User: What surface does this 63-residue minibinder cover on its target, a 4Fe-4S domain-containing protein from Eubacteriales?

Target: MYLNYISLQEIQPCSTVDAKFGIIAGLSDGIKDIMPYINGINPTAVYNQKQGWISFRIRQRIITLYDQELKGVYLLSETDAYEILDYVRDMINDLDSKRDEIVPDYTVAKMPSYVDIYKLLPKTNCRKCGEVTCLAFSGKLLTGMTKMEKCTPIFEESYQIERFEIDQVMALYGYKD

Starting binder: PLKVGDIFTGDETIAVLEEADIEDQEFLDNNIIKLEAEYDGYIYILIHNFDTNTLEVIEVRPA

Predicted starting complex, target first:
Amino acid sequence: MYLNYISLQEIQPCSTVDAKFGIIAGLSDGIKDIMPYINGINPTAVYNQKQGWISFRIRQRIITLYDQELKGVYLLSETDAYEILDYVRDMINDLDSKRDEIVPDYTVAKMPSYVDIYKLLPKTNCRKCGEVTCLAFSGKLLTGMTKMEKCTPIFEESYQIERFEIDQVMALYGYKD
Amino acid sequence: PLKVGDIFTGDETIAVLEEADIEDQEFLDNNIIKLEAEYDGYIYILIHNFDTNTLEVIEVRPA
């Protein structure tokens, strides 16, 4: 088999979405060569060949694959996590067996930038997060130097949509919540 | 078109960044981001420094 197993390494509740879980898992084999085939068949896929990862959705879940690592968000439970890991392993092996039937797509998707996150922030520059500006905060979110929880104003009800959209961008970059 | 060596500050930085079509971003450190952006038929390489709140044009080429 191209990929023999995927091992769950970490599972924890999402901090920004109730009753959902983020995961980290290890892959038994390197799978970077299958990513263009995932990209070719999955319309939800976001492929970054330069940095070596691909993200895609399974219903509400966002799965990010690296050569030997998997990260996921919005999983429903530990049971769901094991089922999704088995599904992803089986999907990868099926794609490997059908390479001659699939046109690989090496197109790199345009990723949301820190400016796209900034547009969703309150833009008050209130400094409650410890940053001088909301623009600086948006950049540091993507480097992992801060967390969305530091921006307390975005947790008000009027920002529910923006909060969810930022969380999805962070998930595409492989950050579990 | 913007020129190599142009520097934007404060609200000018925000205005440029919101209008540009950012194609790539590379974090050089925690406070410095290198950008590739398309605007008005040109591709720019920009350096955004959060410490100085500046955006500097370091390369310009046709799109």

Advisor: It covers a mostly helical patch, where the target's Tyr114, Val115, Tyr118, Leu135 and Leu142 offer nonpolar surface alongside Lys110, Lys119 and Lys140. The binder meets it with its first helix, several strands and their loops. All structures and binding effects discussed here come from computation, and none is measured experimentally.

User: What happens to the binder with lysine in place of Ile14 and tyrosine in place of Leu35?

Advisor: The pair is predicted to be severely damaging relative to the parent, meaning the best design so far. In the parent, helix residue Ile14 rests against the target's Tyr118, and strand residue Leu35 against its Tyr114. The variant has no reliable docked structure. Added charge or bulk could spoil these nonpolar contacts, but the edits cannot be separated.

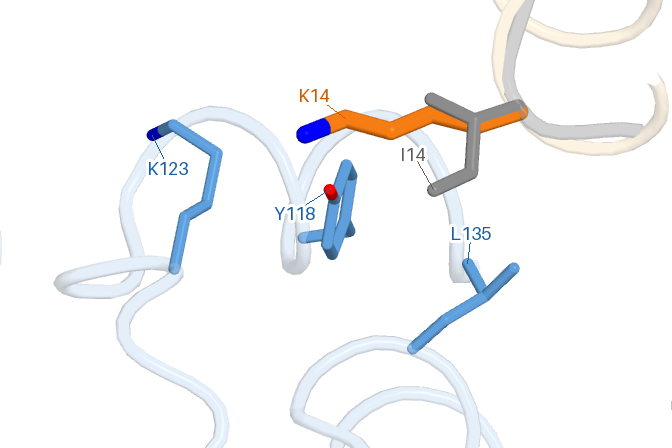
Lysine in place of Ile14, overlaid on the parent's pose near target Tyr118, Lys123 and Leu135, with the old side chain gray, the new orange and the target's residues blue. Only one of the repeated predictions is pictured each time, with dashes for its possible hydrogen bonds; the text goes by what most predictions agree on, which may be fewer bonds.

User: What about tyrosine in place of His48?

Advisor: The predicted effect is negative. From the fourth strand, His48 hydrogen-bonds to target Tyr114 and lies against both that ring and Leu135. The variant's placement is uncertain, but the longer tyrosine may be unable to reproduce that geometry.

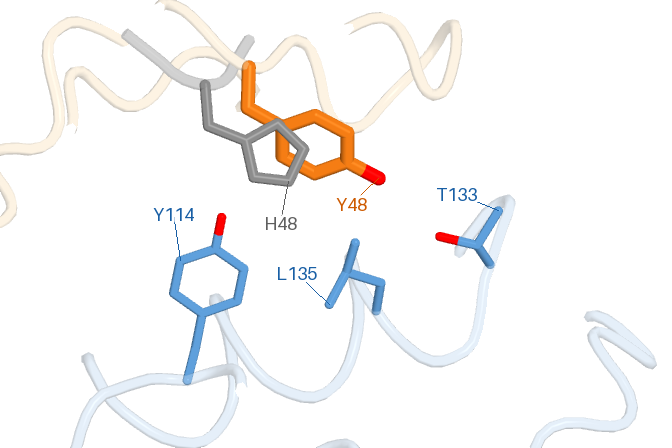
Tyrosine in place of His48, beside target Tyr114, Thr133 and Leu135.

User: And threonine in place of Ile14, with glutamate in place of Asp24?

Advisor: This variant is predicted to be strongly advantageous, and it becomes the parent. Thr14 keeps the contact with target Tyr118 and adds Leu135, while Glu24, on the second strand, gives up aspartate's salt bridge to target Lys50. Binder Leu17 leaves target Val115, and binder Glu18 gains contact with target Tyr118 and a backbone hydrogen bond to Lys119. The smaller threonine may let the helix settle differently, though neither edit is tested alone.

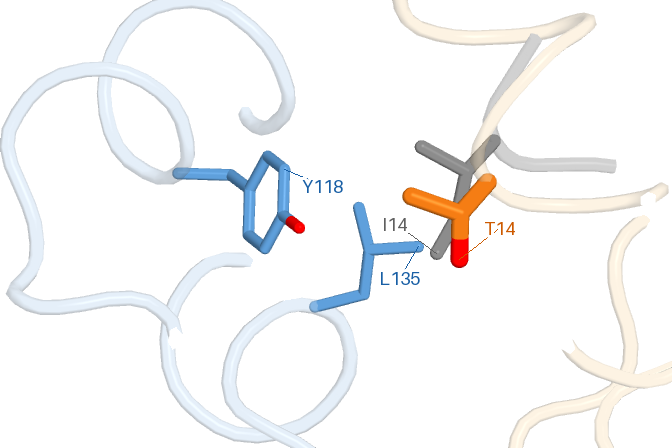
Threonine in place of Ile14, with target Tyr118 and Leu135.

User: How does lysine in place of Ile22 fare?

Advisor: Its predicted effect is strongly negative. Ile22, on the second strand, sits against target Ser113 and Val115 and makes a backbone hydrogen bond to Lys110. No dependable pose emerges for the variant. A positive charge plausibly suits neither the valine nor the nearby target lysine.

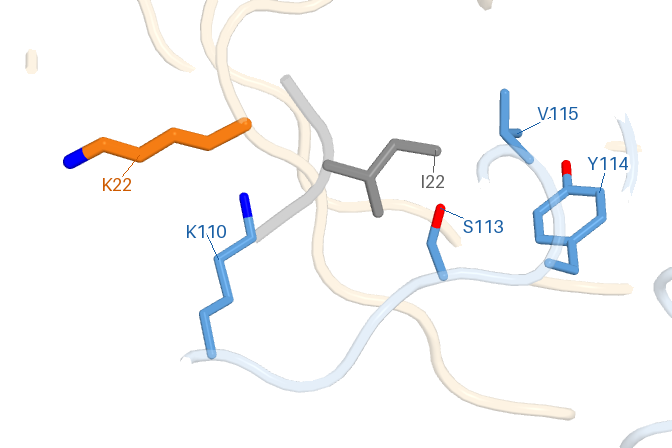
Lysine in place of Ile22, overlaid on the parent's pose by target Lys110, Ser113, Tyr114 and Val115.

User: What about lysine in place of Glu18 and leucine in place of Ile22?

Advisor: Together they are predicted to be very damaging. Lys18 still touches target Tyr118 but loses the backbone hydrogen bond to Lys119, and Leu22 keeps target Val115 but loses Ser113. Binder Thr14 and Asn31 also disengage from target Leu135 and Lys140, respectively. Charge repulsion on the helix and altered branching on the strand could both contribute.

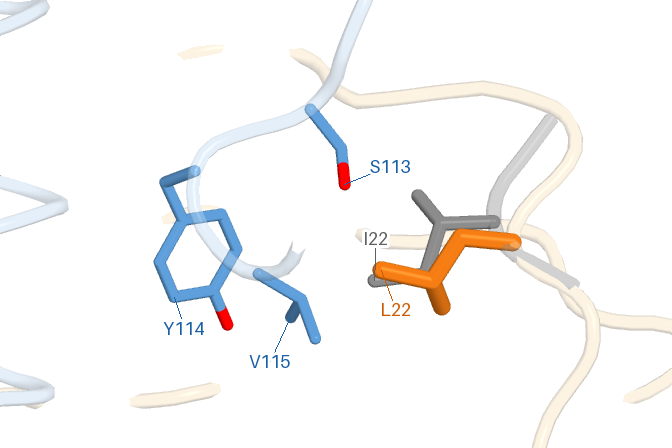
Leucine in place of Ile22, near target Ser113, Tyr114 and Val115.

User: Suppose there is lysine in place of Leu17 and tryptophan in place of His48?

Advisor: The predicted effect is sharply negative. Both original residues touch target Leu135, and His48 also bonds to target Tyr114. The variant cannot be placed with confidence, so a buried charge or an oversized ring remains only a possible cause.

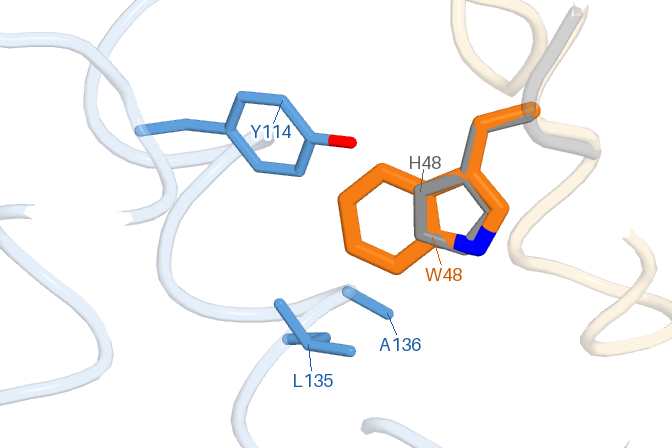
Tryptophan in place of His48, overlaid on the parent's pose with target Tyr114, Leu135 and Ala136.

User: And threonine in place of Leu17, with methionine in place of Asn31?

Advisor: That combination is predicted to be damaging. Thr17 still reaches target Leu135, while loop residue Met31 trades a hydrogen bond to target Lys140 for packing against Lys140 and Met145. New contacts appear elsewhere, but binder Glu18 loses its backbone bond to target Lys119. The gains may not repay the lost hydrogen bonds.

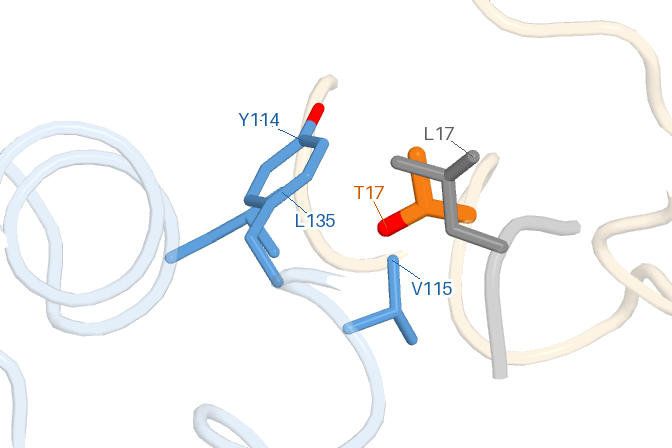
Threonine in place of Leu17, near target Tyr114, Val115 and Leu135.

User: What comes of tyrosine in place of Ile22 and valine in place of Ile33?

Advisor: They are predicted to be tolerated, with essentially no change, so the parent stays. Tyr22 preserves isoleucine's contacts with target Lys110, Ser113 and Val115, and Val33, on the third strand, still meets target Tyr114. Binder Asp21 loses its salt bridge to target Lys110, while binder Glu18 gains packing against Lys119. Position 22 apparently has room for a ring.

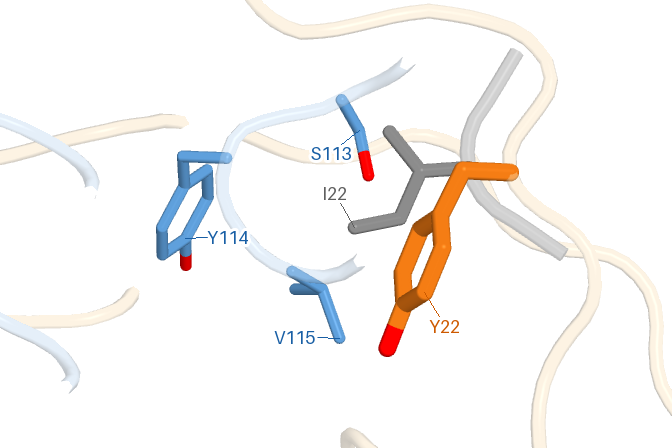
Tyrosine in place of Ile22, beside target Ser113, Tyr114 and Val115.

User: How about lysine in place of Leu17 and lysine in place of Glu23?

Advisor: This variant is predicted to be highly damaging. Lys17 reaches target Tyr118 as well as Leu135, but binder Thr14 loses both, and binder Glu18 loses Tyr118. Position 23 only grazes target Lys110 either way. Despite gains elsewhere, Lys17 may displace its helix neighbors, and extra positive charge may suit this lysine-bearing surface poorly.

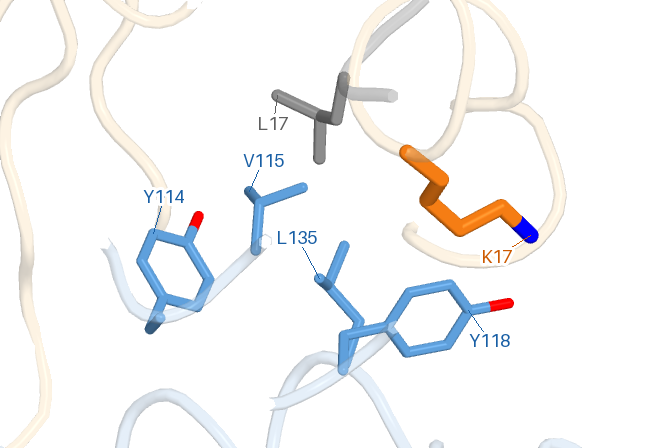
Lysine in place of Leu17, among target Tyr114, Val115, Tyr118 and Leu135.

User: What about leucine in place of Phe27 and phenylalanine in place of Leu35?

Advisor: A large negative effect is predicted. From the second strand, Phe27 spans target Gly139, Leu142 and Thr143, whereas leucine reaches only Thr143. Phe35 stays against target Tyr114. Glycine leaves space on a helix that a flat ring can cover, so losing that cover is a plausible cause, although Phe35 may share the blame.

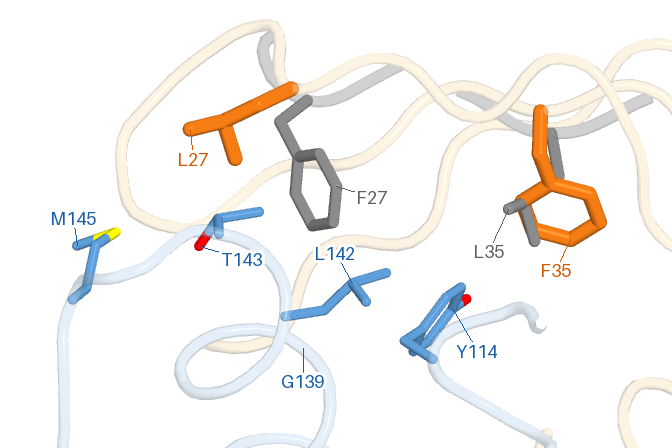
Leucine in place of Phe27 and phenylalanine in place of Leu35, with target Tyr114, Gly139, Leu142, Thr143 and Met145.

User: And glutamine in place of Asn30?

Advisor: The edit is predicted to be damaging. Either amide touches target Met145 from the binder's loop, while binder Thr14 loses target Leu135. The local contacts do not explain the result.

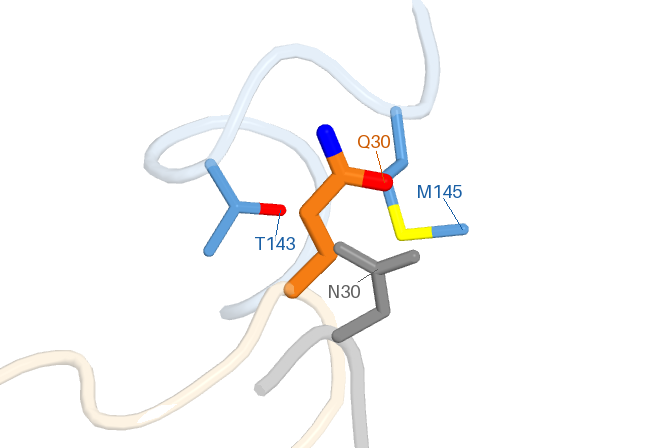
Glutamine in place of Asn30, near target Thr143 and Met145.

User: What follows from alanine in place of Glu18 and valine in place of Phe27?

Advisor: Their predicted effect is negative. Ala18 loses target Tyr118 and the backbone bond to Lys119, while Val27 keeps target Thr143 but not Gly139 or Leu142. Both shorter side chains cover less surface, which seems to outweigh gains such as a salt bridge from binder Asp51 to target Lys140.

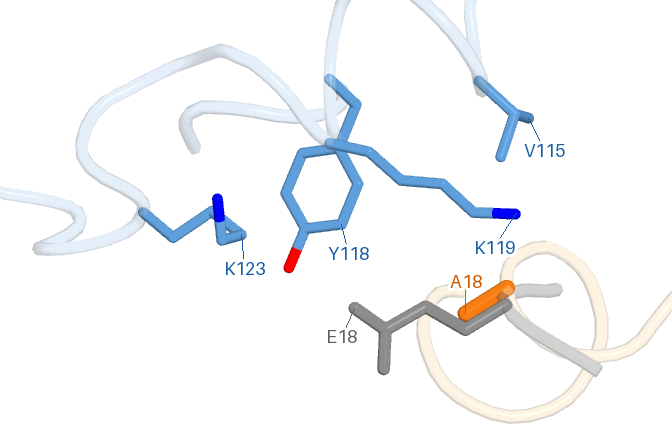
Alanine in place of Glu18, with target Val115, Tyr118, Lys119 and Lys123.

User: How about tryptophan in place of Thr14 and leucine in place of Asn30?

Advisor: These edits are predicted to be severely damaging, and they yield no trustworthy pose. In the parent, Thr14 fits against target Tyr118 and Leu135, and Asn30 against target Met145. Tryptophan may be too large for the helix contact, but the loop edit could matter too.

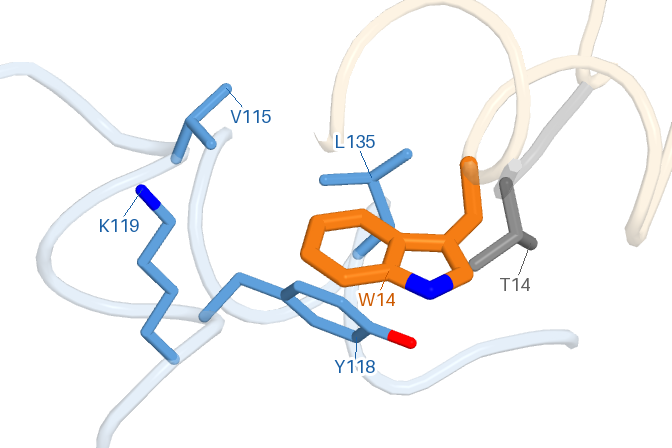
Tryptophan in place of Thr14, near target Val115, Tyr118, Lys119 and Leu135.

User: What does isoleucine in place of Phe50 do?

Advisor: It is predicted to be advantageous and is carried into the parent. This loop position gives up target Tyr114 but keeps Ala136, Gly139 and Lys140. Target Lys140 exchanges its hydrogen bond with binder Asn31 for a salt bridge with binder Asp51, which also approaches the like-charged target Glu131. The smaller side chain may let the loop adopt a better overall fit.

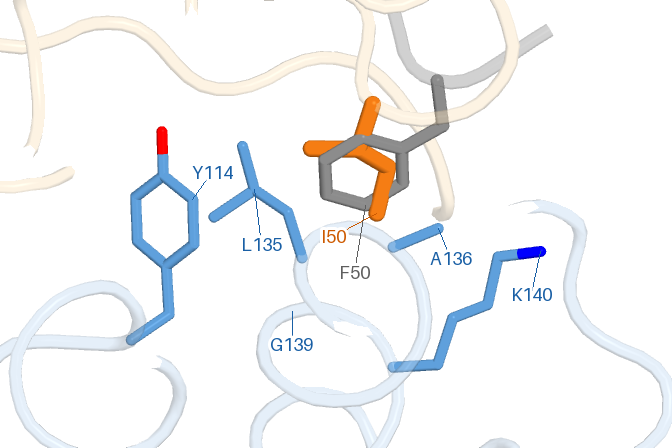
Isoleucine in place of Phe50, with target Tyr114, Leu135, Ala136, Gly139 and Lys140.

User: And threonine in place of Ile22, with asparagine in place of Phe27?

Advisor: Here the predicted effect is strongly negative. Ile22 covers target Ser113 and Val115, and Phe27 covers target Gly139, Leu142 and Thr143. Smaller polar residues probably sacrifice packing at both sites, though the variant's pose is too uncertain to show it.

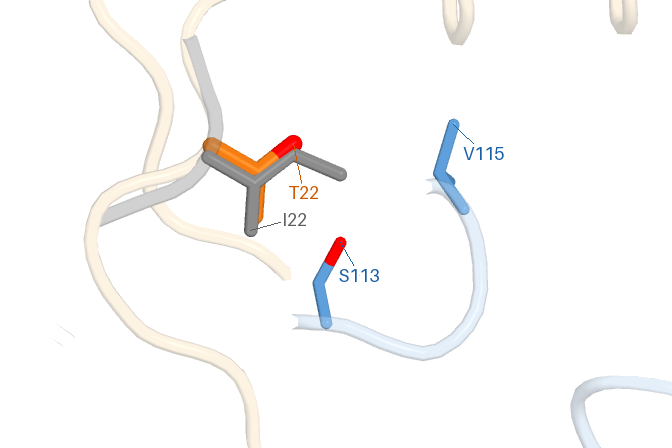
Threonine in place of Ile22, overlaid on the parent's pose beside target Ser113 and Val115.

User: What about glutamine in place of Glu26 and tyrosine in place of Phe27?

Advisor: The predicted effect is positive, and both edits join the parent. Tyr27 retains the ring's contacts with target Gly139, Leu142 and Thr143 and adds a hydrogen bond to the Gly139 backbone. Binder Asn30 also gains target Thr143. Position 26 has no lasting contact before or after, so the new hydroxyl is the likelier explanation, but removing a charge could also contribute.

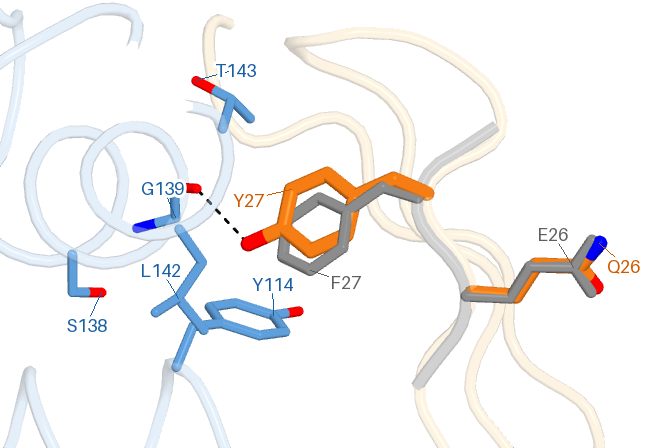
Tyrosine in place of Phe27 and glutamine in place of Glu26, with target Tyr114, Ser138, Gly139, Leu142 and Thr143.

User: How do alanine in place of Leu17 and methionine in place of Ile22 fare?

Advisor: They are predicted to be very damaging, leaving the docking unresolved. In this parent, Leu17 only brushes target Tyr114, Val115 and Leu135, while Ile22 engages target Lys110, Ser113 and Val115. Alanine might weaken the helix's packing, and flexible methionine might fit less snugly than isoleucine.

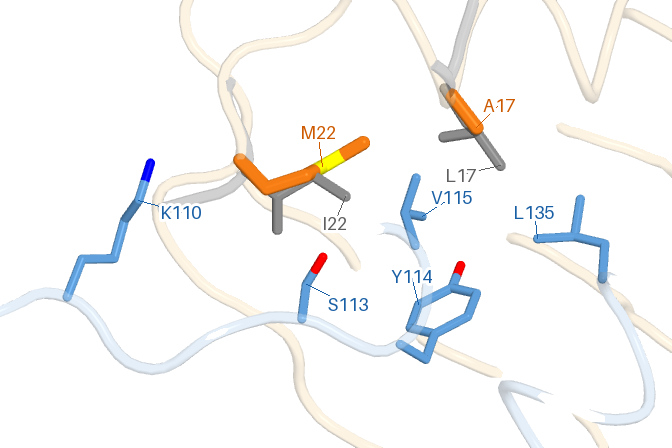
Methionine in place of Ile22 and alanine in place of Leu17, overlaid on the parent's pose with target Lys110, Ser113, Tyr114, Val115 and Leu135.

User: And asparagine in place of Tyr27?

Advisor: A negative effect is predicted. Asn27 keeps target Thr143 but loses Leu142 and Gly139, including the backbone hydrogen bond. Binder Gln25 also loses its bond to target Tyr173, and binder Asn30 leaves Thr143. This suggests that a polar group needs the ring's reach and breadth to be useful here.

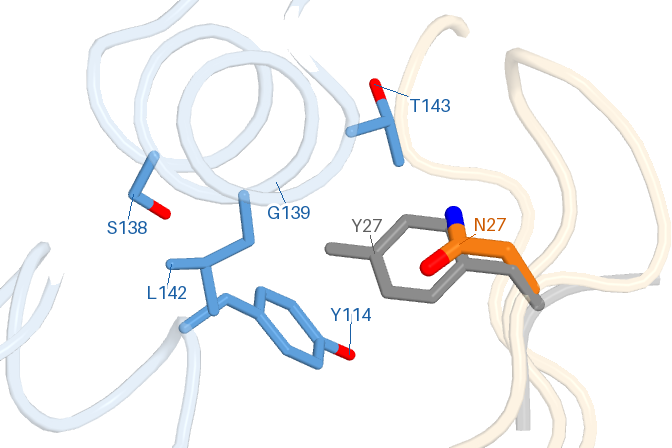
Asparagine in place of Tyr27, near target Tyr114, Ser138, Gly139, Leu142 and Thr143.

User: Which design is best overall?

Advisor: It is the current parent: PLKVGDIFTGDETTAVLEEADIEEQQYLDNNIIKLEAEYDGYIYILIHNIDTNTLEVIEVRPA

It carries threonine in place of Ile14, glutamate in place of Asp24, glutamine in place of Glu26, tyrosine in place of Phe27 and isoleucine in place of Phe50. Against the start, their predicted effect is strongly positive, and the interface is modelled with confidence.

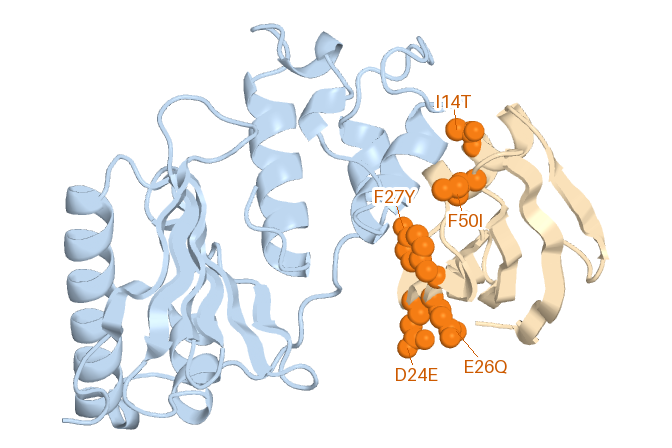
The whole final complex, with the target pale blue, the binder pale orange and side chains that differ from the start as orange spheres.

User: What does this target want from a binder?

Advisor: The predictions favor an aromatic ring at binder position 27, preferably tyrosine, over target Gly139, Leu142 and Thr143. Around target Tyr114, they favor keeping the binder's hydrogen-bonding His48 and aliphatic side chains at 33 and 35. Binder Gln25 bonds to target Tyr114 and Tyr173, though no variant tests it.

Elsewhere on the binder, the favored design has compact threonine at 14 and glutamate at 18 against target Tyr118, with leucine retained at 17. Isoleucine at 22 covers target Ser113 and Val115, with tyrosine tolerated, and isoleucine at 50 covers target Ala136 and Gly139. The binder's acidic Asp21 and Glu23 pair with target Lys110, and its Asp51 with target Lys140.

The predictions disfavor lysine at 22, tyrosine at 48, glutamine at 30 and loss of the ring at 27. Lysine or tryptophan on the helix's contact face and rings at 35 also look best avoided, although that evidence comes only from paired edits.